Researcher: The target is a DUF2147 domain-containing protein from a Saprospiraceae bacterium: MRFHLLLCSCLLLQVALLQAQKHLEGPWEGVLIDQGREYKVELQLRKEGRRLTAQTYLYLSDTTVIAMEANGIWHDDRSLNLYENNWLPSEAGQAEPPLSRTYQLLYRRSFGDFFLEGWWQEQGKRYNDPQRRLGRIYLKPVLPTKA

The starting minibinder is: MIEKVSETDNITVYKVNGRTVKVRGLAGAPFYNIFVYEPGSDDPQFESVEKSDLDEFLKDLEAQ

The predicted pose of the binder on its target:
């Protein structure tokens, strides 16, 4: 393997990473872990420069969802923070949130797939409150379906 | 022992009894995002801590 081929491969990888950042905006889906239980979660993400806006949807059941509006920041190290700041009451199926969350997510690429993974923490409780909720979250982009 | 290792505009790194503690602040946000790395680990514990609580958080971590 020649050194010039490795340099060309690094440059192509950088172009692919830049194009992957174009896909940061849009729908994401995955799991949120709270006290060892997995919940379905969806995230709609928009980016204006470094500022982020989002809607989070946490599914308590197939028919019951907590919907929140969030704001945040995209960081130079390919991470992001989101802070849920408004409950989005809507028509059927919406539930009042028992808490609001902050998120620290890492934007990563593996084997051509993109994902967001990281942590969530309950807002409004001190770090040393034994009742403060916290956990992990894992998201992948919602891909176009064939049908 | 709490030792400040580096500081940028939005990230301060401490060493606390061998743990690396990365503190990220955002302008206008009321809290820090804190990553705590055990020695030899690259998988941090994450905390969201009110900015006024940082000193207490570091002292609590030192006492562990």
């Amino acid at each position: 393997m020649r050194f010039h081929l490795l340099l060309c491969s690094c440059l192509l990888l950088q172009v692919a990473l830049l194009q992957a950042q174009k896909h940061l905006e849009g729908p994401w889906e995955g799991v949120l872990i709270d006290q060892g239980r997995e919940y379905k979660v969806e995230l709609q993400l928009r980016k204006e420069g470094r500022r982020l806006t989002a809607q989070t949807y946490l599914y308590l059941s197939d028919t019951t969802v907590i919907a929140m509006e969030a704001n945040g920041i995209w960081h130079d190290d390919r991470s992001l923070n989101l802070y849920e700041n408004n409950w989005l009451p809507s028509e059927a199926g919406q539930a009042e949130p028992p808490l609001s969350r902050t998120y620290q997510l890492l934007y990563r690429r593996s084997f051509g797939d993109f994902f967001l993974e990281g942590w969530w923490q309950e807002q409004g409780k001190r770090y040393n409150d034994p009742q403060r909720r916290l956990g992990r979250i894992y998201l992948k982009p919602v891909l176009p379906t064939k049908a | 022992m709490i030792e400040k290792v580096s500081e940028t505009d939005n990230i301060t790194v401490y060493k606390v009894n061998g743990r690396t503690v990365k503190v990220r602040g955002l302008a206008g946000a009321p809290f820090y995002n804190i990553f705590v790395y055990e020695p030899g680990s690259d998988d941090p514990q994450f905390e969201s801590v009110e900015k006024s609580d940082l000193d207490e958080f570091l002292k609590d971590l030192e006492a562990q």

Modeller: All structures and outcomes here are computed predictions, with no binding measured.

Researcher: What do the binder mutations F31->Y and F35->M do?

Modeller: The modelled interface improves, and the pair becomes the baseline, the best design so far, on which we build. Binder F31 lies against target Y83 and T102, whereas tyrosine, with its added hydroxyl, hydrogen-bonds to T102. M35 gives up the old ring's packing on target Q104 and W119, while binder Q45 gains target W119 and binder F46 gains target L106. Neither mutation can be credited alone.

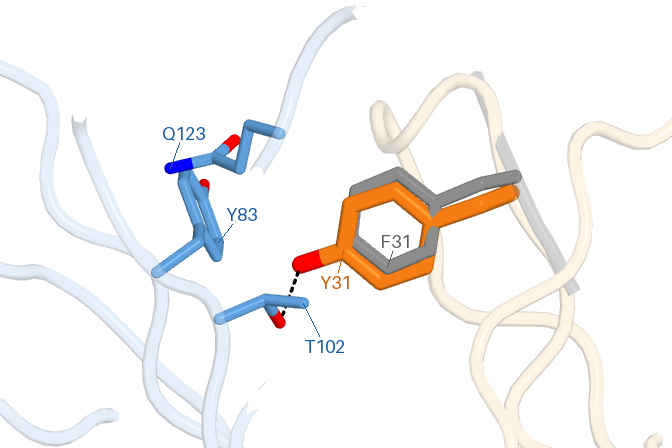
F31->Y beside target Y83, T102 and Q123, with the old side chain gray, the new one orange and target residues blue. These views use one predicted model apiece and draw its polar contacts as dashes; the text goes by what most predictions agree on, which may be fewer bonds.

Researcher: How about Q45->R with F46->M, in the binder's fifth strand?

Modeller: They are predicted to stabilize the complex, and both are kept. R45 rests on target W119, as the glutamine does. M46 retains the ring's contacts with target Q104, L106 and W119, adding L105 and a backbone hydrogen bond to Q121. A flexible side chain may seat the strand better, though this step doesn't isolate it.

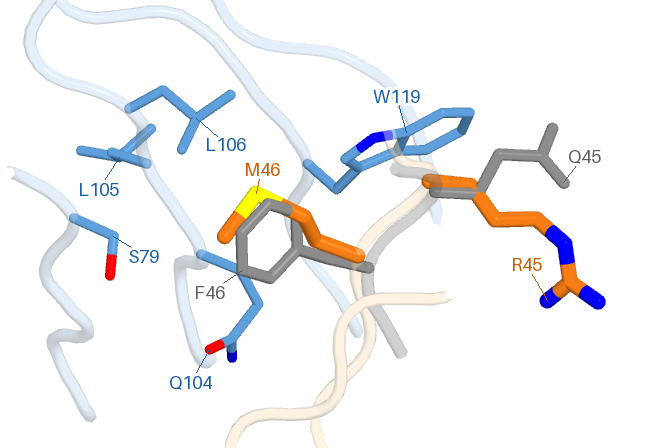
F46->M and Q45->R with target Q104, L105, L106 and W119.

Researcher: And M35->F, D43->E and S48->V together?

Modeller: The predicted effect is negative, so the baseline stands. Binder position 35 only grazes the target either way. In the binder's loop, D43 forms a salt bridge with target R108, but the longer E43 sits near the like charge of target E117. V48 keeps serine's packing on target T102 and Q104 but loses the backbone bond to Q121. Either change could contribute.

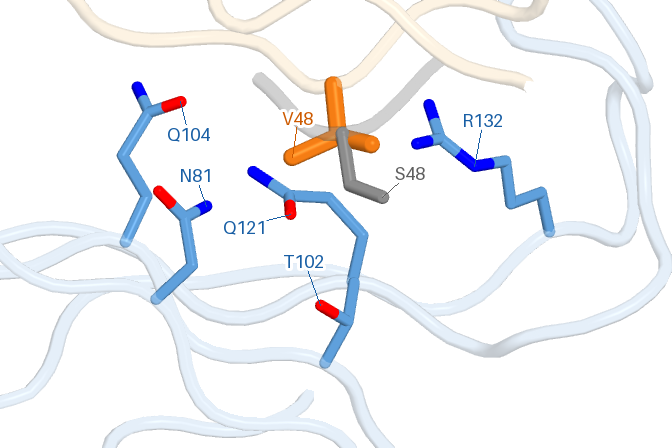
S48->V among target T102, Q104, Q121 and R132.

Researcher: What happens with R24->H and D43->M?

Modeller: The modelled interface deteriorates sharply, and both are dropped. In the baseline, binder R24 lies on target H75 and pairs with D77, while binder D43 pairs with target R108. Removing both charges plausibly costs those salt bridges, but the variant can't be placed reliably, so its contacts are unknown.

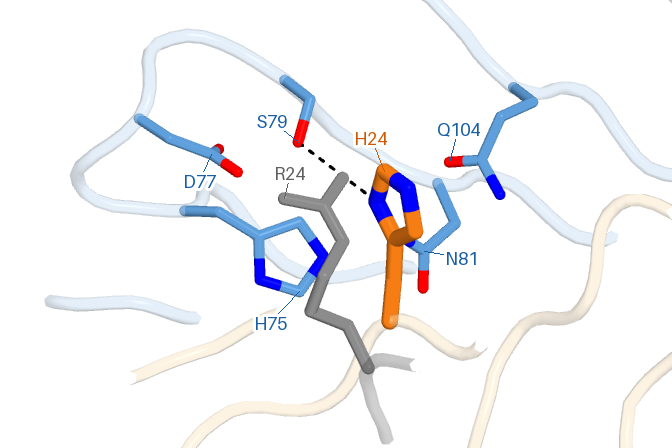
R24->H near target H75, D77 and S79.

Researcher: What about R45->E and F57->H?

Modeller: That design is far inferior by the score and is set aside. Binder R45 contacts target W119, and F57, on the binder's helix, meets target Y127 through packing and a backbone hydrogen bond. Reversed charge or a more polar ring might suit these aromatic partners poorly, but there is no dependable arrangement to inspect.

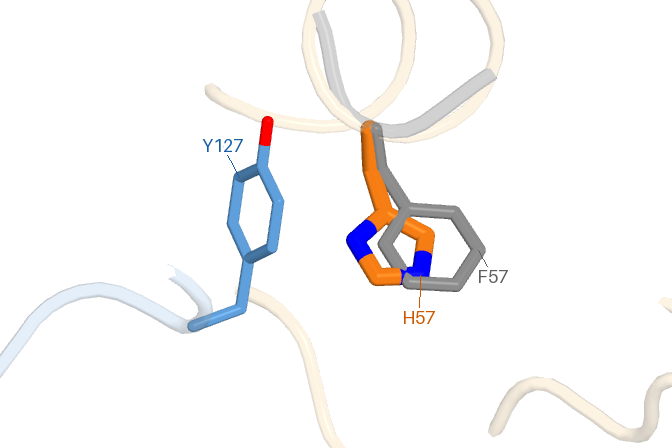
F57->H beside target Y127, with the variant overlaid on the baseline's pose.

Researcher: Suppose the only mutation is E47->F?

Modeller: It is predicted to destabilize the complex, so glutamate stays. Binder E47 leans on target Q121 and forms a salt bridge with R132. Phenylalanine makes a backbone bond to target Q104 but cannot pair with arginine, and binder E56 and D60 lose contacts with target Y127. The negative charge seems useful here.

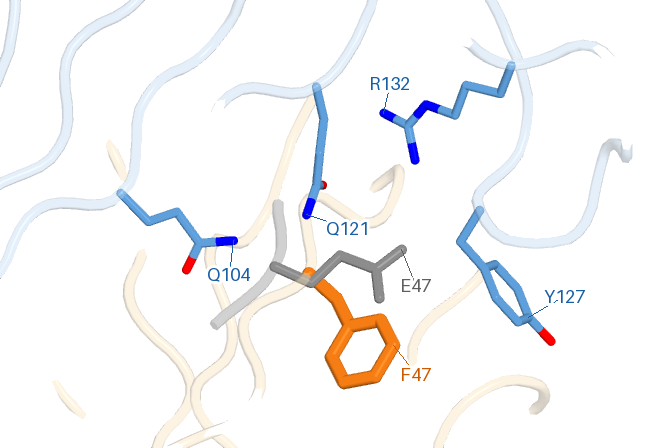
E47->F with target Q104, Q121, Y127 and R132.

Researcher: What does P44->R do in the binder's loop?

Modeller: Its predicted effect is negative, and it isn't kept. Proline nestles against target L106. Arginine reaches target W119 instead, but brings positive charge close to target R108, which loses its salt bridge with binder D43. Repulsion is one possible cause.

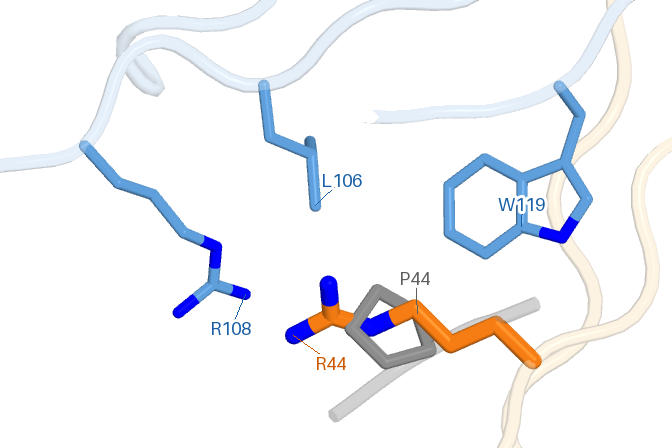
P44->R near target L106, R108 and W119.

Researcher: And P44->Y?

Modeller: It is also inferior by the score, leaving proline in place. Tyrosine touches both target L106 and W119, yet the bridge from binder D43 to target R108 again disappears. Repulsion therefore can't explain both results. Proline's rigidity may hold the loop in a useful shape.

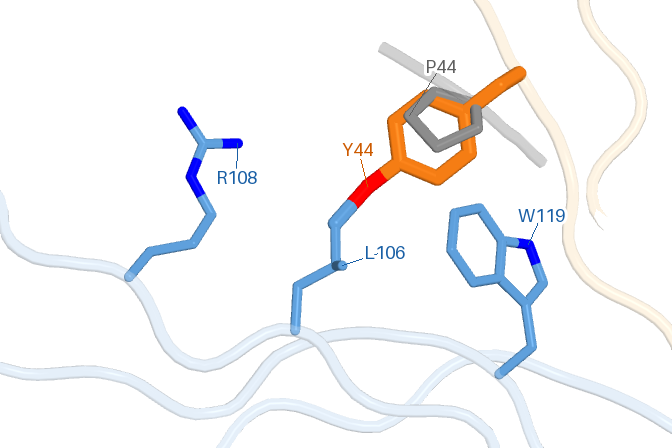
P44->Y near target L106, R108 and W119.

Researcher: How does V49->L fare?

Modeller: It is superior by the score and joins the baseline. Both side chains meet target Y127, and the longer leucine may fit its ring better. Contacts elsewhere could matter too: binder N33 gains a hydrogen bond to target N81, binder D42 gains a backbone bond to target R108, and binder D43 switches from target R108 to R136.

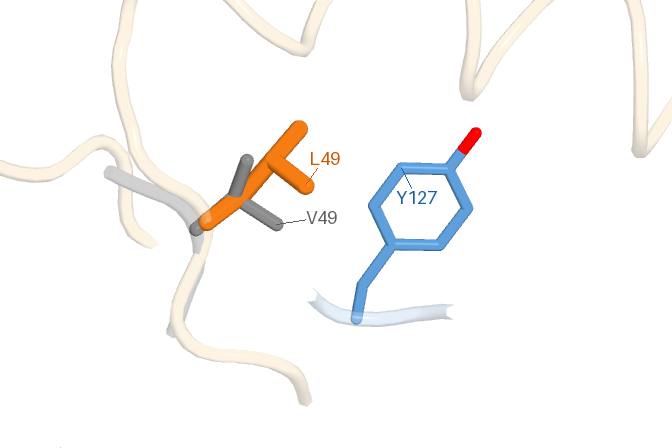
V49->L beside target Y127.

Researcher: What comes of L26->D?

Modeller: The predicted effect is about neutral, and the baseline is unchanged. Binder L26, in a loop, rests on target I73, while aspartate only brushes I73 and H75. Binder N33 gains a hydrogen bond to target Y83, and binder M46 loses target L105. The leucine's contact appears dispensable.

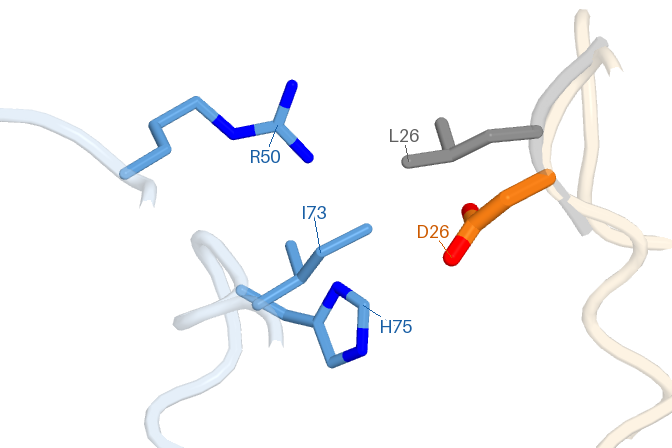
L26->D near target R50, I73 and H75.

Researcher: What if L26->D comes with Y31->F and N33->L?

Modeller: The modelled interface improves, and all three carry forward. Binder D26 hardly reaches the target, and F31 has no consistent contact, where tyrosine skims target Y83. Binder L33 trades a hydrogen bond to target N81 for packing across N81 and Q104. Binder M35 also settles on target L106, and binder E47 adds contacts with target Q104 and Y127. Since L26->D alone is neutral, the nonpolar L33 is a plausible contributor, but its effect isn't isolated.

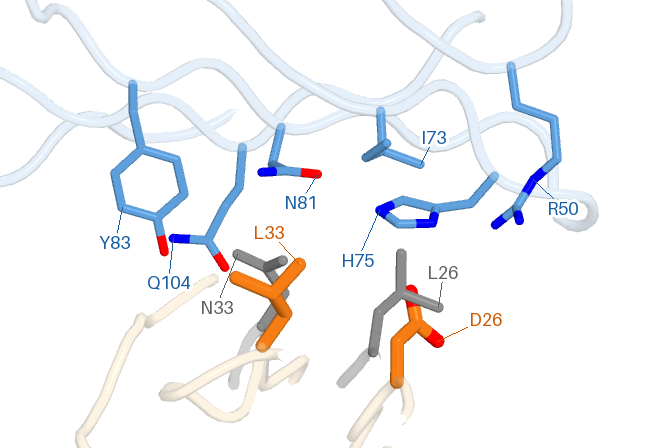
N33->L and L26->D with target I73, H75, N81 and Q104.

Researcher: Take I34->V, M35->Y and E47->F as one step.

Modeller: They are predicted to destabilize the complex greatly, and none is retained. Binder position 34 remains marginal to the interface. Y35 leaves methionine's partner, target L106, to hydrogen-bond with S79. F47 again forfeits the salt bridge to target R132, which also loses its backbone bond with binder S48. E47->F probably shares the blame, given its earlier result.

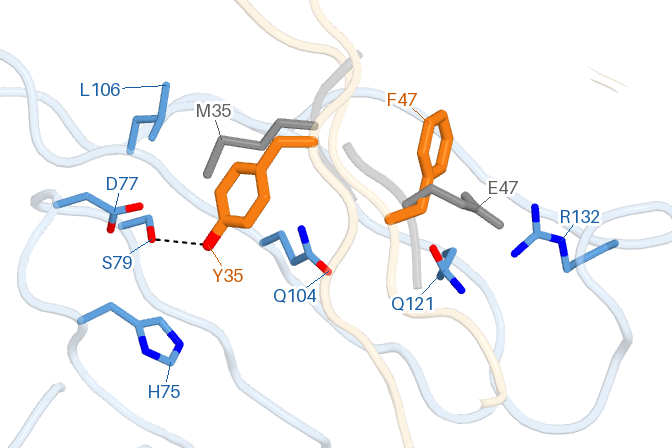
E47->F and M35->Y among target S79, Q104, L106 and R132.

Researcher: What about M46->H?

Modeller: The predicted effect is strongly negative, so methionine stays. Binder M46 spans target Q104, L105, L106 and W119, and the histidine variant has no trustworthy placement. A rigid, polar ring probably suits this largely hydrophobic patch poorly.

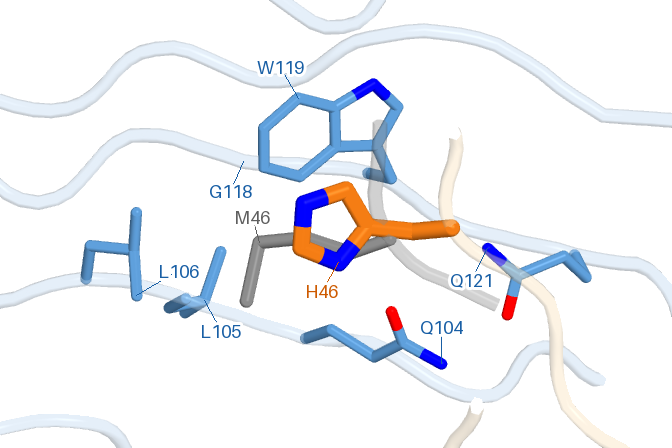
M46->H with target Q104, L105, L106 and W119.

Researcher: And M46->T?

Modeller: The modelled interface deteriorates, and the baseline holds. Threonine hydrogen-bonds to the backbone of target Q104 and W119, but loses methionine's packing on L105, L106 and W119. The short side chain's polar bonds apparently don't repay that loss.

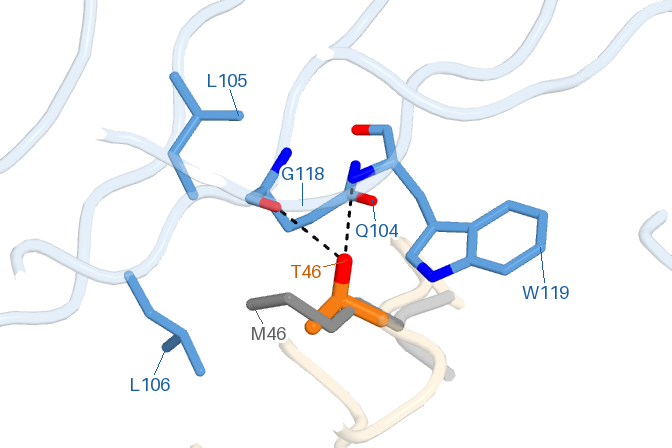
M46->T with target Q104, L105, L106 and W119.

Researcher: How do R24->T and M46->V do together?

Modeller: They are far inferior by the score and are discarded. Threonine lacks the charge that pairs binder R24 with target D76 and D77, and valine lacks methionine's reach. Either could be responsible, as the predicted complex is too uncertain to show new contacts.

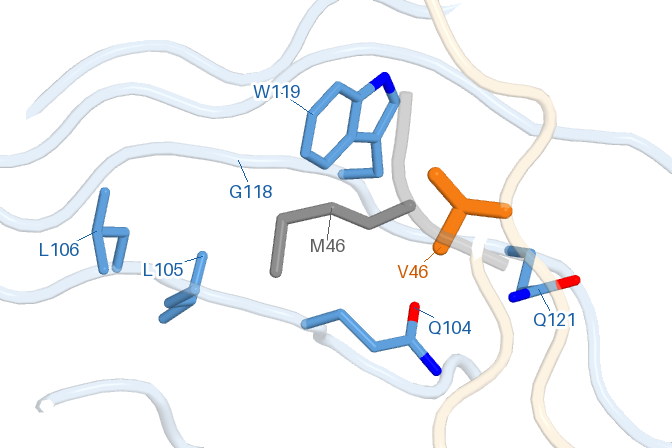
M46->V with target Q104, L106, W119 and Q121.

Researcher: What does E47->K do?

Modeller: It is predicted to destabilize the complex severely and is rejected. Glutamate's salt bridge with target R132 and packing on Y127 give way to glancing contacts with Q104 and Q121. Farther off, binder K22 loses its bridge to target D77. Reversing the charge here looks more costly than removing it, consistent with an arginine partner.

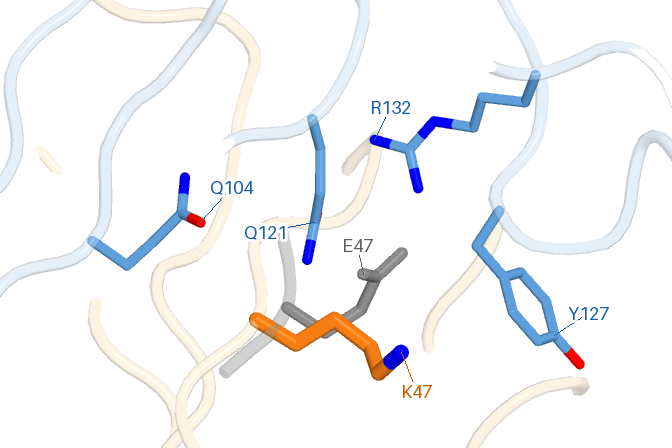
E47->K with target Q104, Q121, Y127 and R132.

Researcher: Which design is best overall?

Modeller: The one carrying L26->D, N33->L, F35->M, Q45->R, F46->M and V49->L, with position 31 back to phenylalanine. By the score it is far superior to the start, and its interface is predicted with confidence: MIEKVSETDNITVYKVNGRTVKVRGDAGAPFYLIMVYEPGSDDPRMESLEKSDLDEFLKDLEAQ

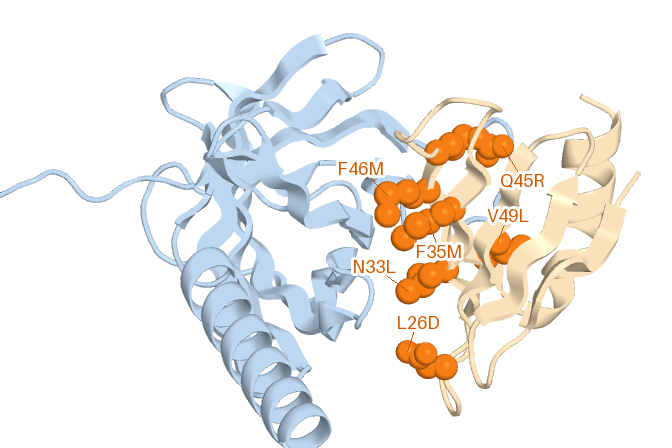
The whole final complex, with the target pale blue, the binder pale orange and side chains that differ from the start as orange spheres.

Researcher: So what does this target want from a binder?

Modeller: The predictions favor a strand that makes backbone hydrogen bonds to target Q104, Q121 and R132. It does best with a long, flexible, nonpolar side chain at binder 46 to cover target L105, L106 and W119, an acid at binder 47 for target R132, and leucine at binder 49 against target Y127. Proline is preferred just before it, at binder 44.

Other features are supported only by grouped mutations or modelled contacts. Binder L33 and M35 supply nonpolar packing, and the basic binder K22 and R24 face the target's acidic D76 and D77 loop. Binder acids at 42, 43, 53 and 56 pair with target arginines, while binder R45 and F57 rest on target W119 and Y127, respectively.

The predictions argue against short or polar residues at binder 46, against removing or reversing charges that form salt bridges, and against buying extra contact at the expense of the loop's existing interactions.